# Side-chain changes in a minibinder against PqiC

The target is the membrane integrity-associated transporter subunit PqiC, from a Gammaproteobacteria bacterium.

Target sequence: MIRCLRVTSLLLLGFWISGCATTPQAQFYTLNDGSIAVGGSPLAVSLSLGPIDLPQYLDRPQIVSRGGDNRLNVDEFNRWGGSLDQEIQRVLAAQLGARLGTDRIYSYPSRIVASTDYRIALEIYTFDGPLGGELRLDVAWSVIDDRTADVIEVGRNDYRSASPRADYEAYASTLSGLLSRLAADLAVAVRAENKNPPRSDG

Starting binder sequence: GYEEMREYFRRLFHAPGITPAEKEFLSGQLVMRIVLLEDDYEEGLEFMEDLVEELLESGAITEREAERILRTFKRLLRKKLRRAAQ

Predicted structure:
Amino acid sequence: MIRCLRVTSLLLLGFWISGCATTPQAQFYTLNDGSIAVGGSPLAVSLSLGPIDLPQYLDRPQIVSRGGDNRLNVDEFNRWGGSLDQEIQRVLAAQLGARLGTDRIYSYPSRIVASTDYRIALEIYTFDGPLGGELRLDVAWSVIDDRTADVIEVGRNDYRSASPRADYEAYASTLSGLLSRLAADLAVAVRAENKNPPRSDG
Amino acid sequence: GYEEMREYFRRLFHAPGITPAEKEFLSGQLVMRIVLLEDDYEEGLEFMEDLVEELLESGAITEREAERILRTFKRLLRKKLRRAAQ
């Protein structure tokens, strides 16, 4: 009786130990907010960022890349560390803050401030490409007077950059560079509108 | 084209339970898309006036909202076309 119970217990322990093999873990990536040179004199303005409209195929935790014009690769083991729209918002907020010399950048909507001087809304059409290939940011944007809700400027840009390697770190880094170029153009747009505010009539 | 865009915005402005904030966003989206697409002031204005009148008559937007959309559109399209002429 006692010898059979000990042998059974050793067999169960051996089975338990064998079942402890590690499984592959997903890798998580963020967009890089980068360091940039301060772009000109500080501007005493406040901004809010949002909404950021993403295509539905990008609205997922998995990193999406292209296998061709009409094929998407959805990777189960390489993922964004947070929602992609929040990652884009965080990077643009940091970049715009540095380029405009202001700390007053808020998420839209904000519970902290009633309104800001300007709001920037984005409509993203493309934010992807092949691993190790040409990545693309195709985006329409609005600058809005947040106090009146009037759209004061609009634009659309198609940014492209080649990723230096076929890996997800280079993929995230190259996409971050495209956002940096967008932030530069948005900062120019905000400065231009702040110097020449729109007239109240049509 | 224009008919697809008209149907898209018609549907969205009539969405059940649409909030004032959602209408404001849709109005900005409408103005942005037509300004970015259109290179002819008269053609763009005709489309926008027709759609805004339809939305006003159906009760989807108020007179104040209609006036804002048209004013914003005219200003932005004129601004775009002036830049293109430079």

Every structure and binding outcome here is computed, and none has been measured.

## The contacts around target V151 to R156

The first variant combines L36F and K79R. In the starting binder, L36 on helix 2 rests against target V154, G155 and R156, while K79 on helix 4 forms salt bridges with target E153 and E193. The binder is modified through this pair, and its predicted affinity falls sharply. No reliable bound arrangement emerges, so contacts cannot show which mutation is responsible.

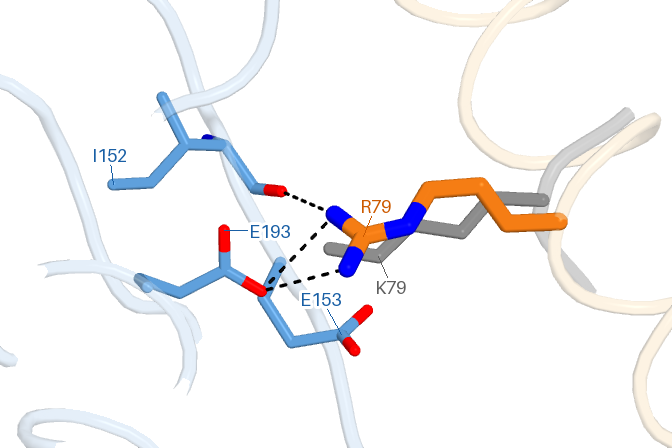
Binder mutation K79R beside target I152, E153 and E193, with the old side chain in gray, the new one in orange and target residues in blue. The close-ups each come from a single predicted structure, whose polar contacts are dashed; the text follows the consensus of the predictions, so the two can differ.

Next, L36F is paired with R83G, which removes a helix 4 arginine that bridges to target E153. As a variant of the running best, still the starting design, this is predicted to be a much weaker binder. The complex is again uncertain. The shared phenylalanine may be too bulky for its site, but neither variant tests it alone.

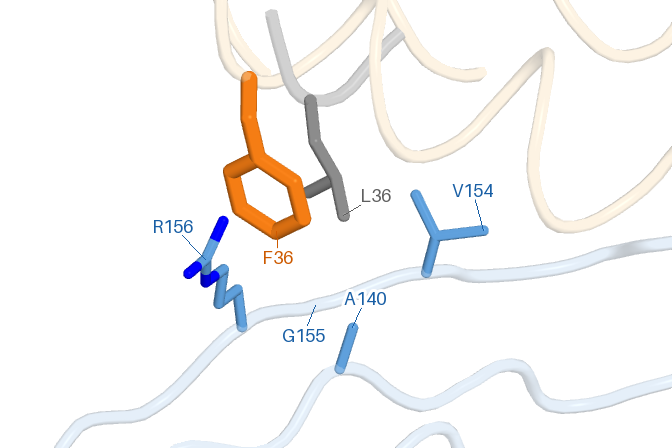
Binder mutation L36F beside target A140, V154, G155 and R156.

R75A shortens a helix 4 residue that hydrogen-bonds to the backbone of target V151 and lies against target P198. With R75A in place, the target is predicted to be engaged about as well as by the running best. The alanine only grazes target D201, and binder T72 shifts from target V151 to D150. The arginine seems dispensable here, though the mutation is not kept.

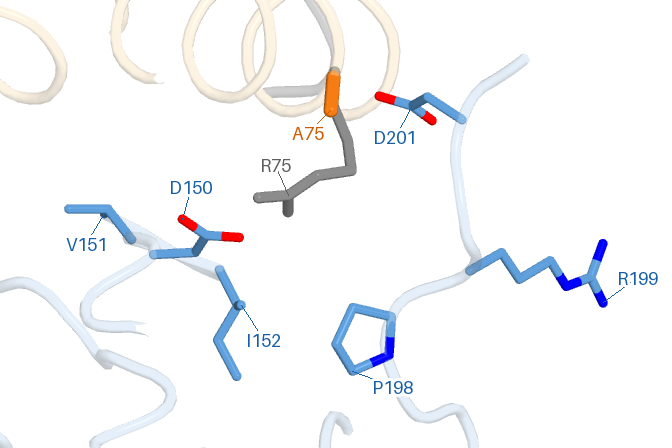
Binder mutation R75A with target V151, P198 and D201 among the surrounding residues.

## Helix 2 opposite target E123 and P51

R33L puts a hydrophobic side chain in place of the binder arginine that pairs with target E123. In the R33L variant, predicted recognition of the target is far poorer. The binder has no dependable placement. Leucine cannot offset the glutamate's charge, so the salt bridge is probably an important anchor.

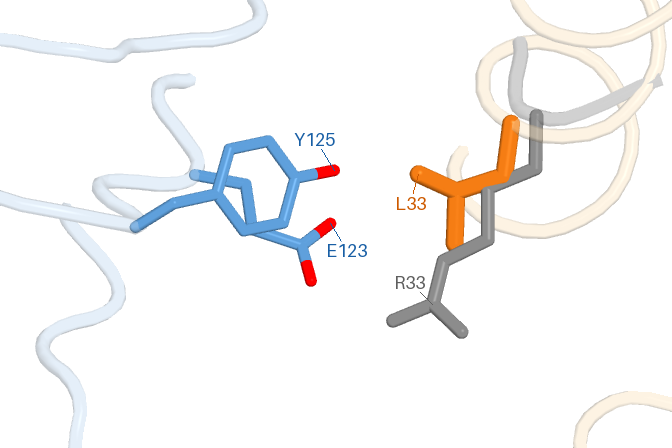
Binder mutation R33L near target E123 and Y125.

F25Y adds a hydroxyl to the binder ring that sits against target P51. Modified through F25Y, the binder rises in predicted affinity. The tyrosine keeps the proline contact and hydrogen-bonds to target D53, which suggests that it adds a polar interaction at no cost in packing. This variant becomes the running best.

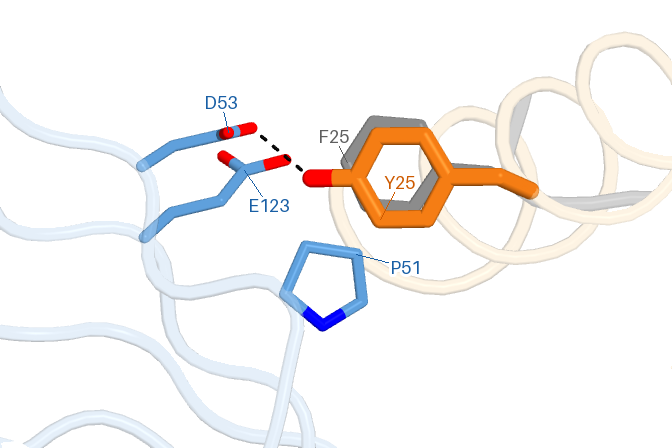
Binder mutation F25Y beside target P51, D53 and E123.

## Helix 4 along the target's strand

K79D reverses the charge of the binder lysine, which in the running best pairs with target E153 and E193 and hydrogen-bonds to the backbone of target I152. This variant is predicted to be a far weaker binder than the running best. The aspartate makes no lasting contact, and binder L76 leaves target I152, although binder R75 picks up that residue's backbone. Lost salt bridges and repulsion from the glutamates are the likely causes.

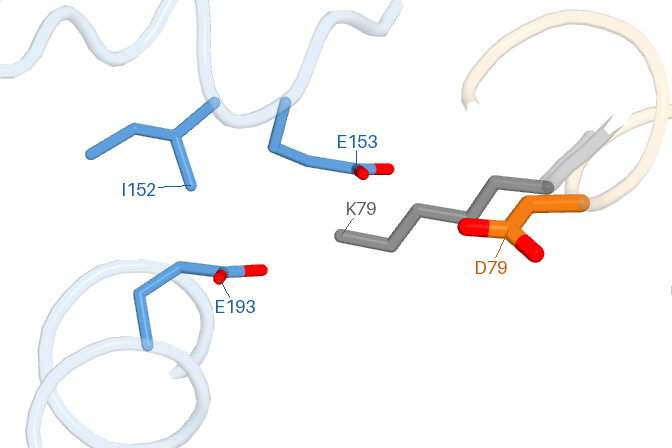
Binder mutation K79D facing target I152, E153 and E193.

R68K exchanges one positive side chain for another where the binder touches target A149 and forms a salt bridge with target D150. With R68K in place, modelled engagement of the target roughly matches the running best. Lysine keeps the bridge, lies against D150 and hydrogen-bonds to the backbone of target T148. Either basic residue appears to serve, and R68 stays.

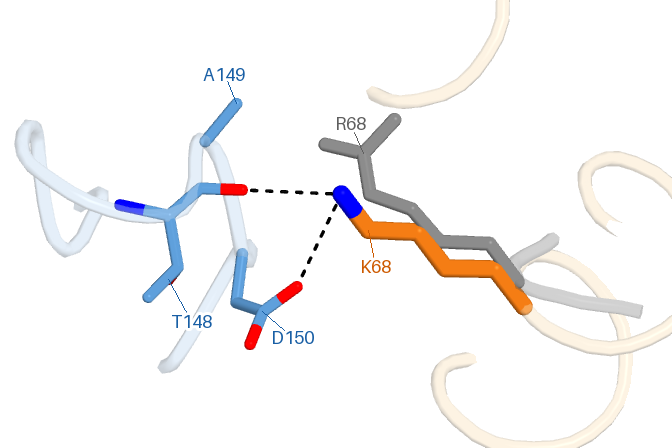
Binder mutation R68K beside target T148, A149 and D150.

T72W replaces a small binder residue resting on target V151 with a large aromatic one. In the T72W variant, computed recognition of the target is poorer. The tryptophan spreads over target A149, D150 and V151 and hydrogen-bonds to D150, but binder R68 loses its salt bridge there. The ring may fit awkwardly over this partly charged surface, despite covering more of it.

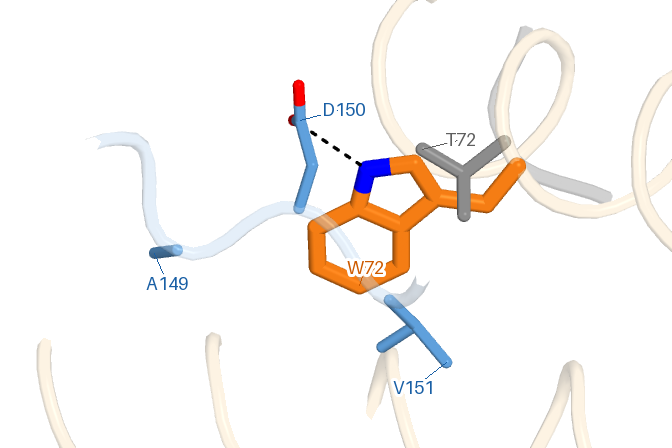
Binder mutation T72W beside target A149, D150 and V151.

K79N substitutes a neutral amide for the binder lysine that reaches target I152, E153 and E193. The binder is modified through K79N, and its expected affinity falls. Asparagine finds no stable partner, and binder R75 again takes up the backbone of target I152. The loss is milder than with aspartate, as would follow if removing the positive charge has a cost and reversing it adds another.

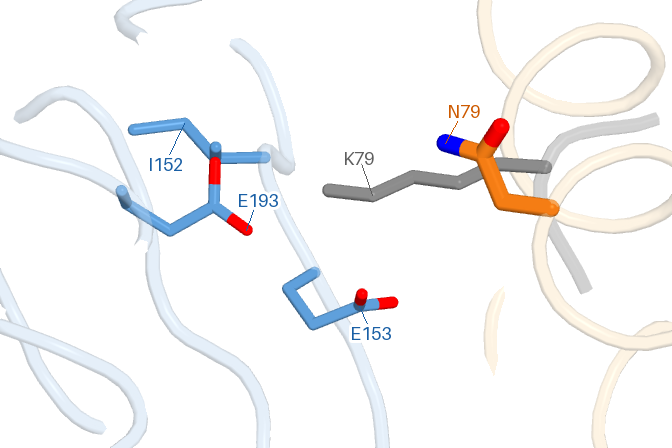
Binder mutation K79N facing target I152, E153 and E193.

## Binder positions 25 and 28 on helix 2

Y25E puts an acid in place of the binder tyrosine that contacts target P51 and D53. As a variant of the running best, Y25E is predicted to be about as effective a binder. Glutamate still lies against P51 and gains a salt bridge with target R119, while binder Q29 loses its hydrogen bond to target E123. Packing plus a polar partner may matter more here than the ring itself. Y25 is retained.

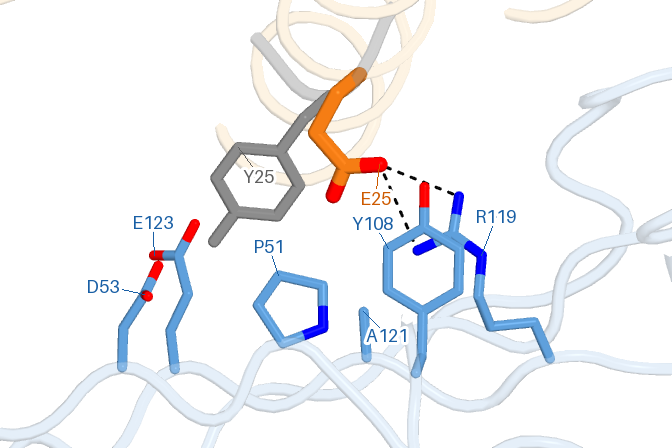
Binder mutation Y25E among target residues including P51, D53, R119 and E123.

G28M introduces a long side chain where the binder's glycine only brushes target V151. With G28M in place, the target is predicted to be engaged less well than by the running best. Methionine reaches target A121, S142, I144 and V151. These added contacts do not explain the decline, though the space may be too tight for so large a residue.

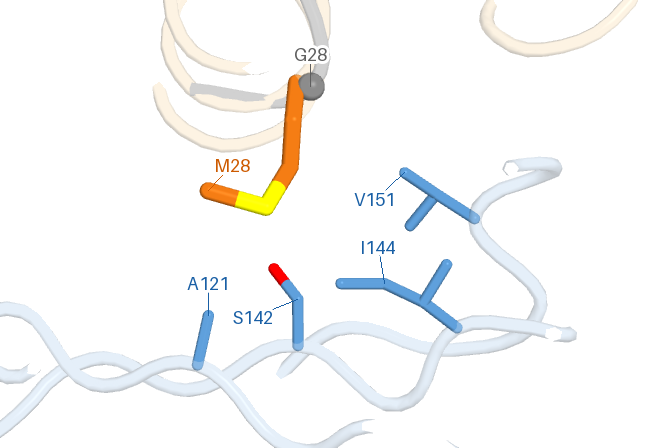
Binder mutation G28M beside target A121, S142, I144 and V151.

## Helix 4 opposite target D150 to E153

L76E and R83H come together. Binder L76 sits against target V151 and I152, and binder R83 pairs with target E153. In this double variant, predicted recognition is much poorer. No trustworthy complex is obtained. An acid against hydrophobic residues and the loss of a dependable positive charge could each hurt, and their effects cannot be separated.

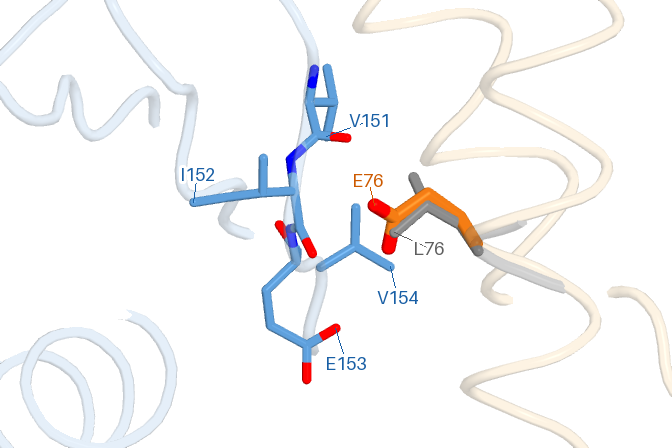
Binder mutation L76E, with the variant laid onto the earlier design's pose, near target V151, I152, E153 and V154.

R83G now appears alone, deleting the binder side chain that bridges to target E153. Modified in this way, the binder drops in predicted affinity. Glycine holds no contact, and at target I152 binder L76 loses its packing while binder R75 gains a backbone hydrogen bond. The missing salt bridge probably matters, and glycine may also loosen the helix.

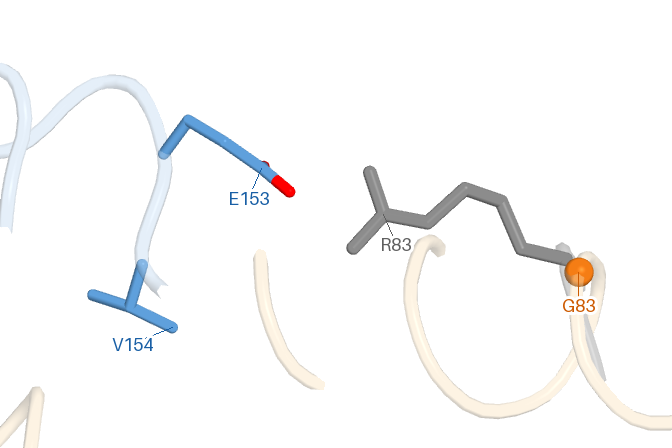
Binder mutation R83G near target E153 and V154.

T72D places a negative charge where the binder's threonine touches target V151. As a variant of the running best, T72D is predicted to be a far stronger binder. The aspartate lies against target D150 and V151 and hydrogen-bonds to the V151 backbone. Elsewhere, binder E24 gains a salt bridge with target R119, and binder V31 meets target V151. Binder R68 trades its bridge to D150 for packing, and binder L76 leaves target I152.

An acid so close to target D150 would ordinarily seem unfavorable. A plausible reading is that this short side chain, unlike tryptophan, suits the strand's backbone, and that its hydrogen bond and the contacts gained elsewhere outweigh the repulsion. T72D joins F25Y in the running best.

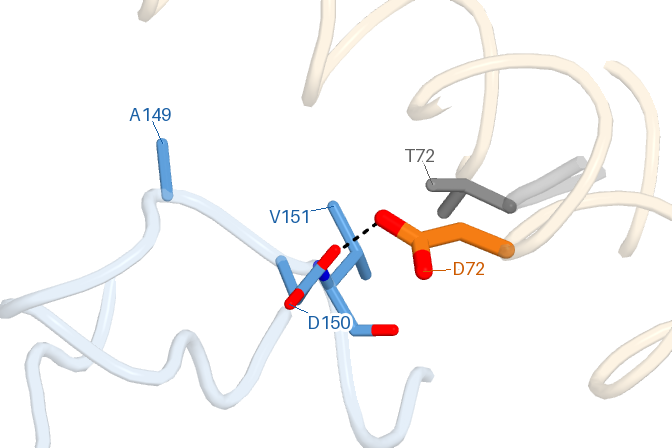
Binder mutation T72D beside target A149, D150 and V151.

## Helix 2 and the loop that follows

E38S changes a binder loop residue that has no persistent contact with the target. With E38S in place, predicted engagement is about the same as for the running best. Serine also stays clear of the target, which probably explains the tolerance. The bridge from binder E24 to target R119 disappears without evident cost. This variant is not carried forward.

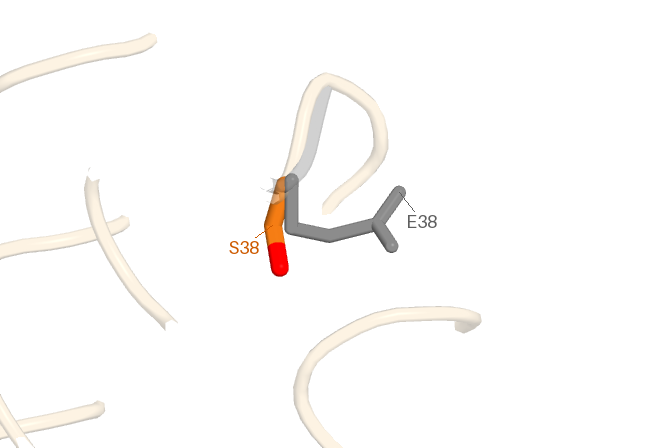
Binder mutation E38S, with no target residue close enough to be drawn.

M32R is combined with D72H. Binder M32 nestles among target E123, A140, W141 and V154, while binder D72 touches target D150 and bonds to the backbone of target V151. In this variant, modelled recognition of the target is far poorer. The binder cannot be placed with confidence. Forcing a charge into a largely nonpolar site or losing the aspartate's hydrogen bond could be responsible, but neither mutation is tested alone.

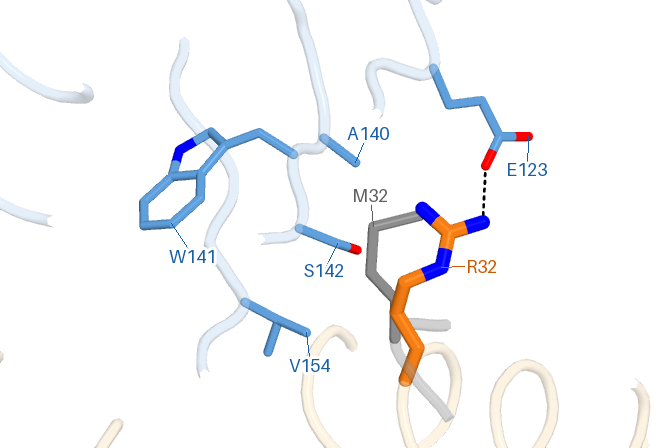
Binder mutation M32R among target E123, A140, W141, S142 and V154.

G28S is paired with E38S, changing the binder glycine that skims target V151 and the loop glutamate that lacks a target partner. The binder is modified through both mutations, and its predicted affinity rises. S28 settles against target I144, while S38 remains free of the target. Binder R75 gains a hydrogen bond to the backbone of target I152, and binder L36 and R71 lose contact with target V154 and D201, respectively.

Because E38S alone makes little difference on the same background, G28S is the likely source of the gain. Serine may fill a gap too small for methionine. Both mutations are kept.

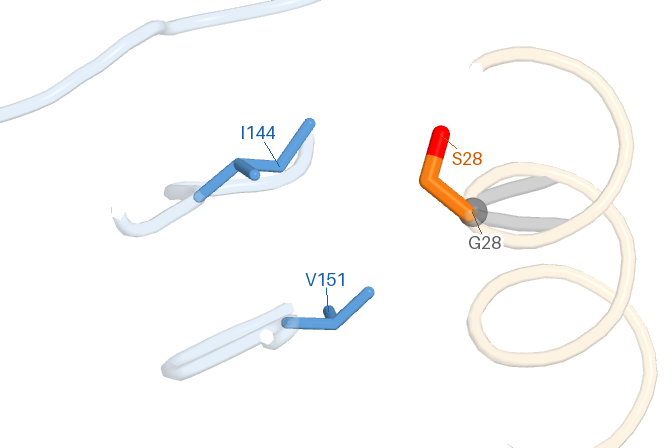
Binder mutation G28S beside target I144 and V151.

## The whole interface

The best design overall carries F25Y, G28S, E38S and T72D. It is predicted to bind far better than the starting design, and its interface is modelled with confidence.

Final binder sequence: GYEEMREYFRRLFHAPGITPAEKEYLSSQLVMRIVLLSDDYEEGLEFMEDLVEELLESGAITEREAERILRDFKRLLRKKLRRAAQ

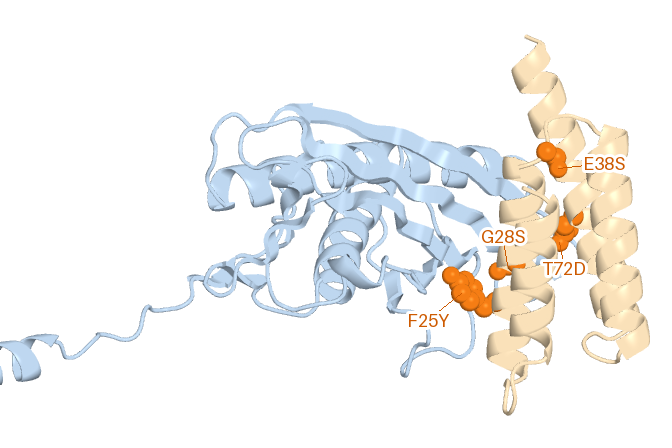
The final complex, with the target in pale blue, the binder in pale orange and the side chains that differ from the start as orange spheres.

On binder helix 2, the predictions favor a residue at 25 that both rests on target P51 and finds a polar partner, as tyrosine and glutamate do. They also favor a small serine at 28 against target I144 and arginine at 33 opposite target E123. Binder M32 and L36, with L76 on helix 4, supply hydrophobic packing that seems worth preserving, although they are changed only in double variants.

On binder helix 4, the predictions favor aspartate at 72 for the backbone of target V151, and long, positive side chains at 79 and 83 for the acidic patch of target E153 and E193. The binder tolerates lysine at 68, alanine at 75 and serine at loop position 38 in the backgrounds tested. The changes to avoid are bulky residues at 28 or 72 and loss of positive charge at 33, 79 or 83, including its reversal at 79.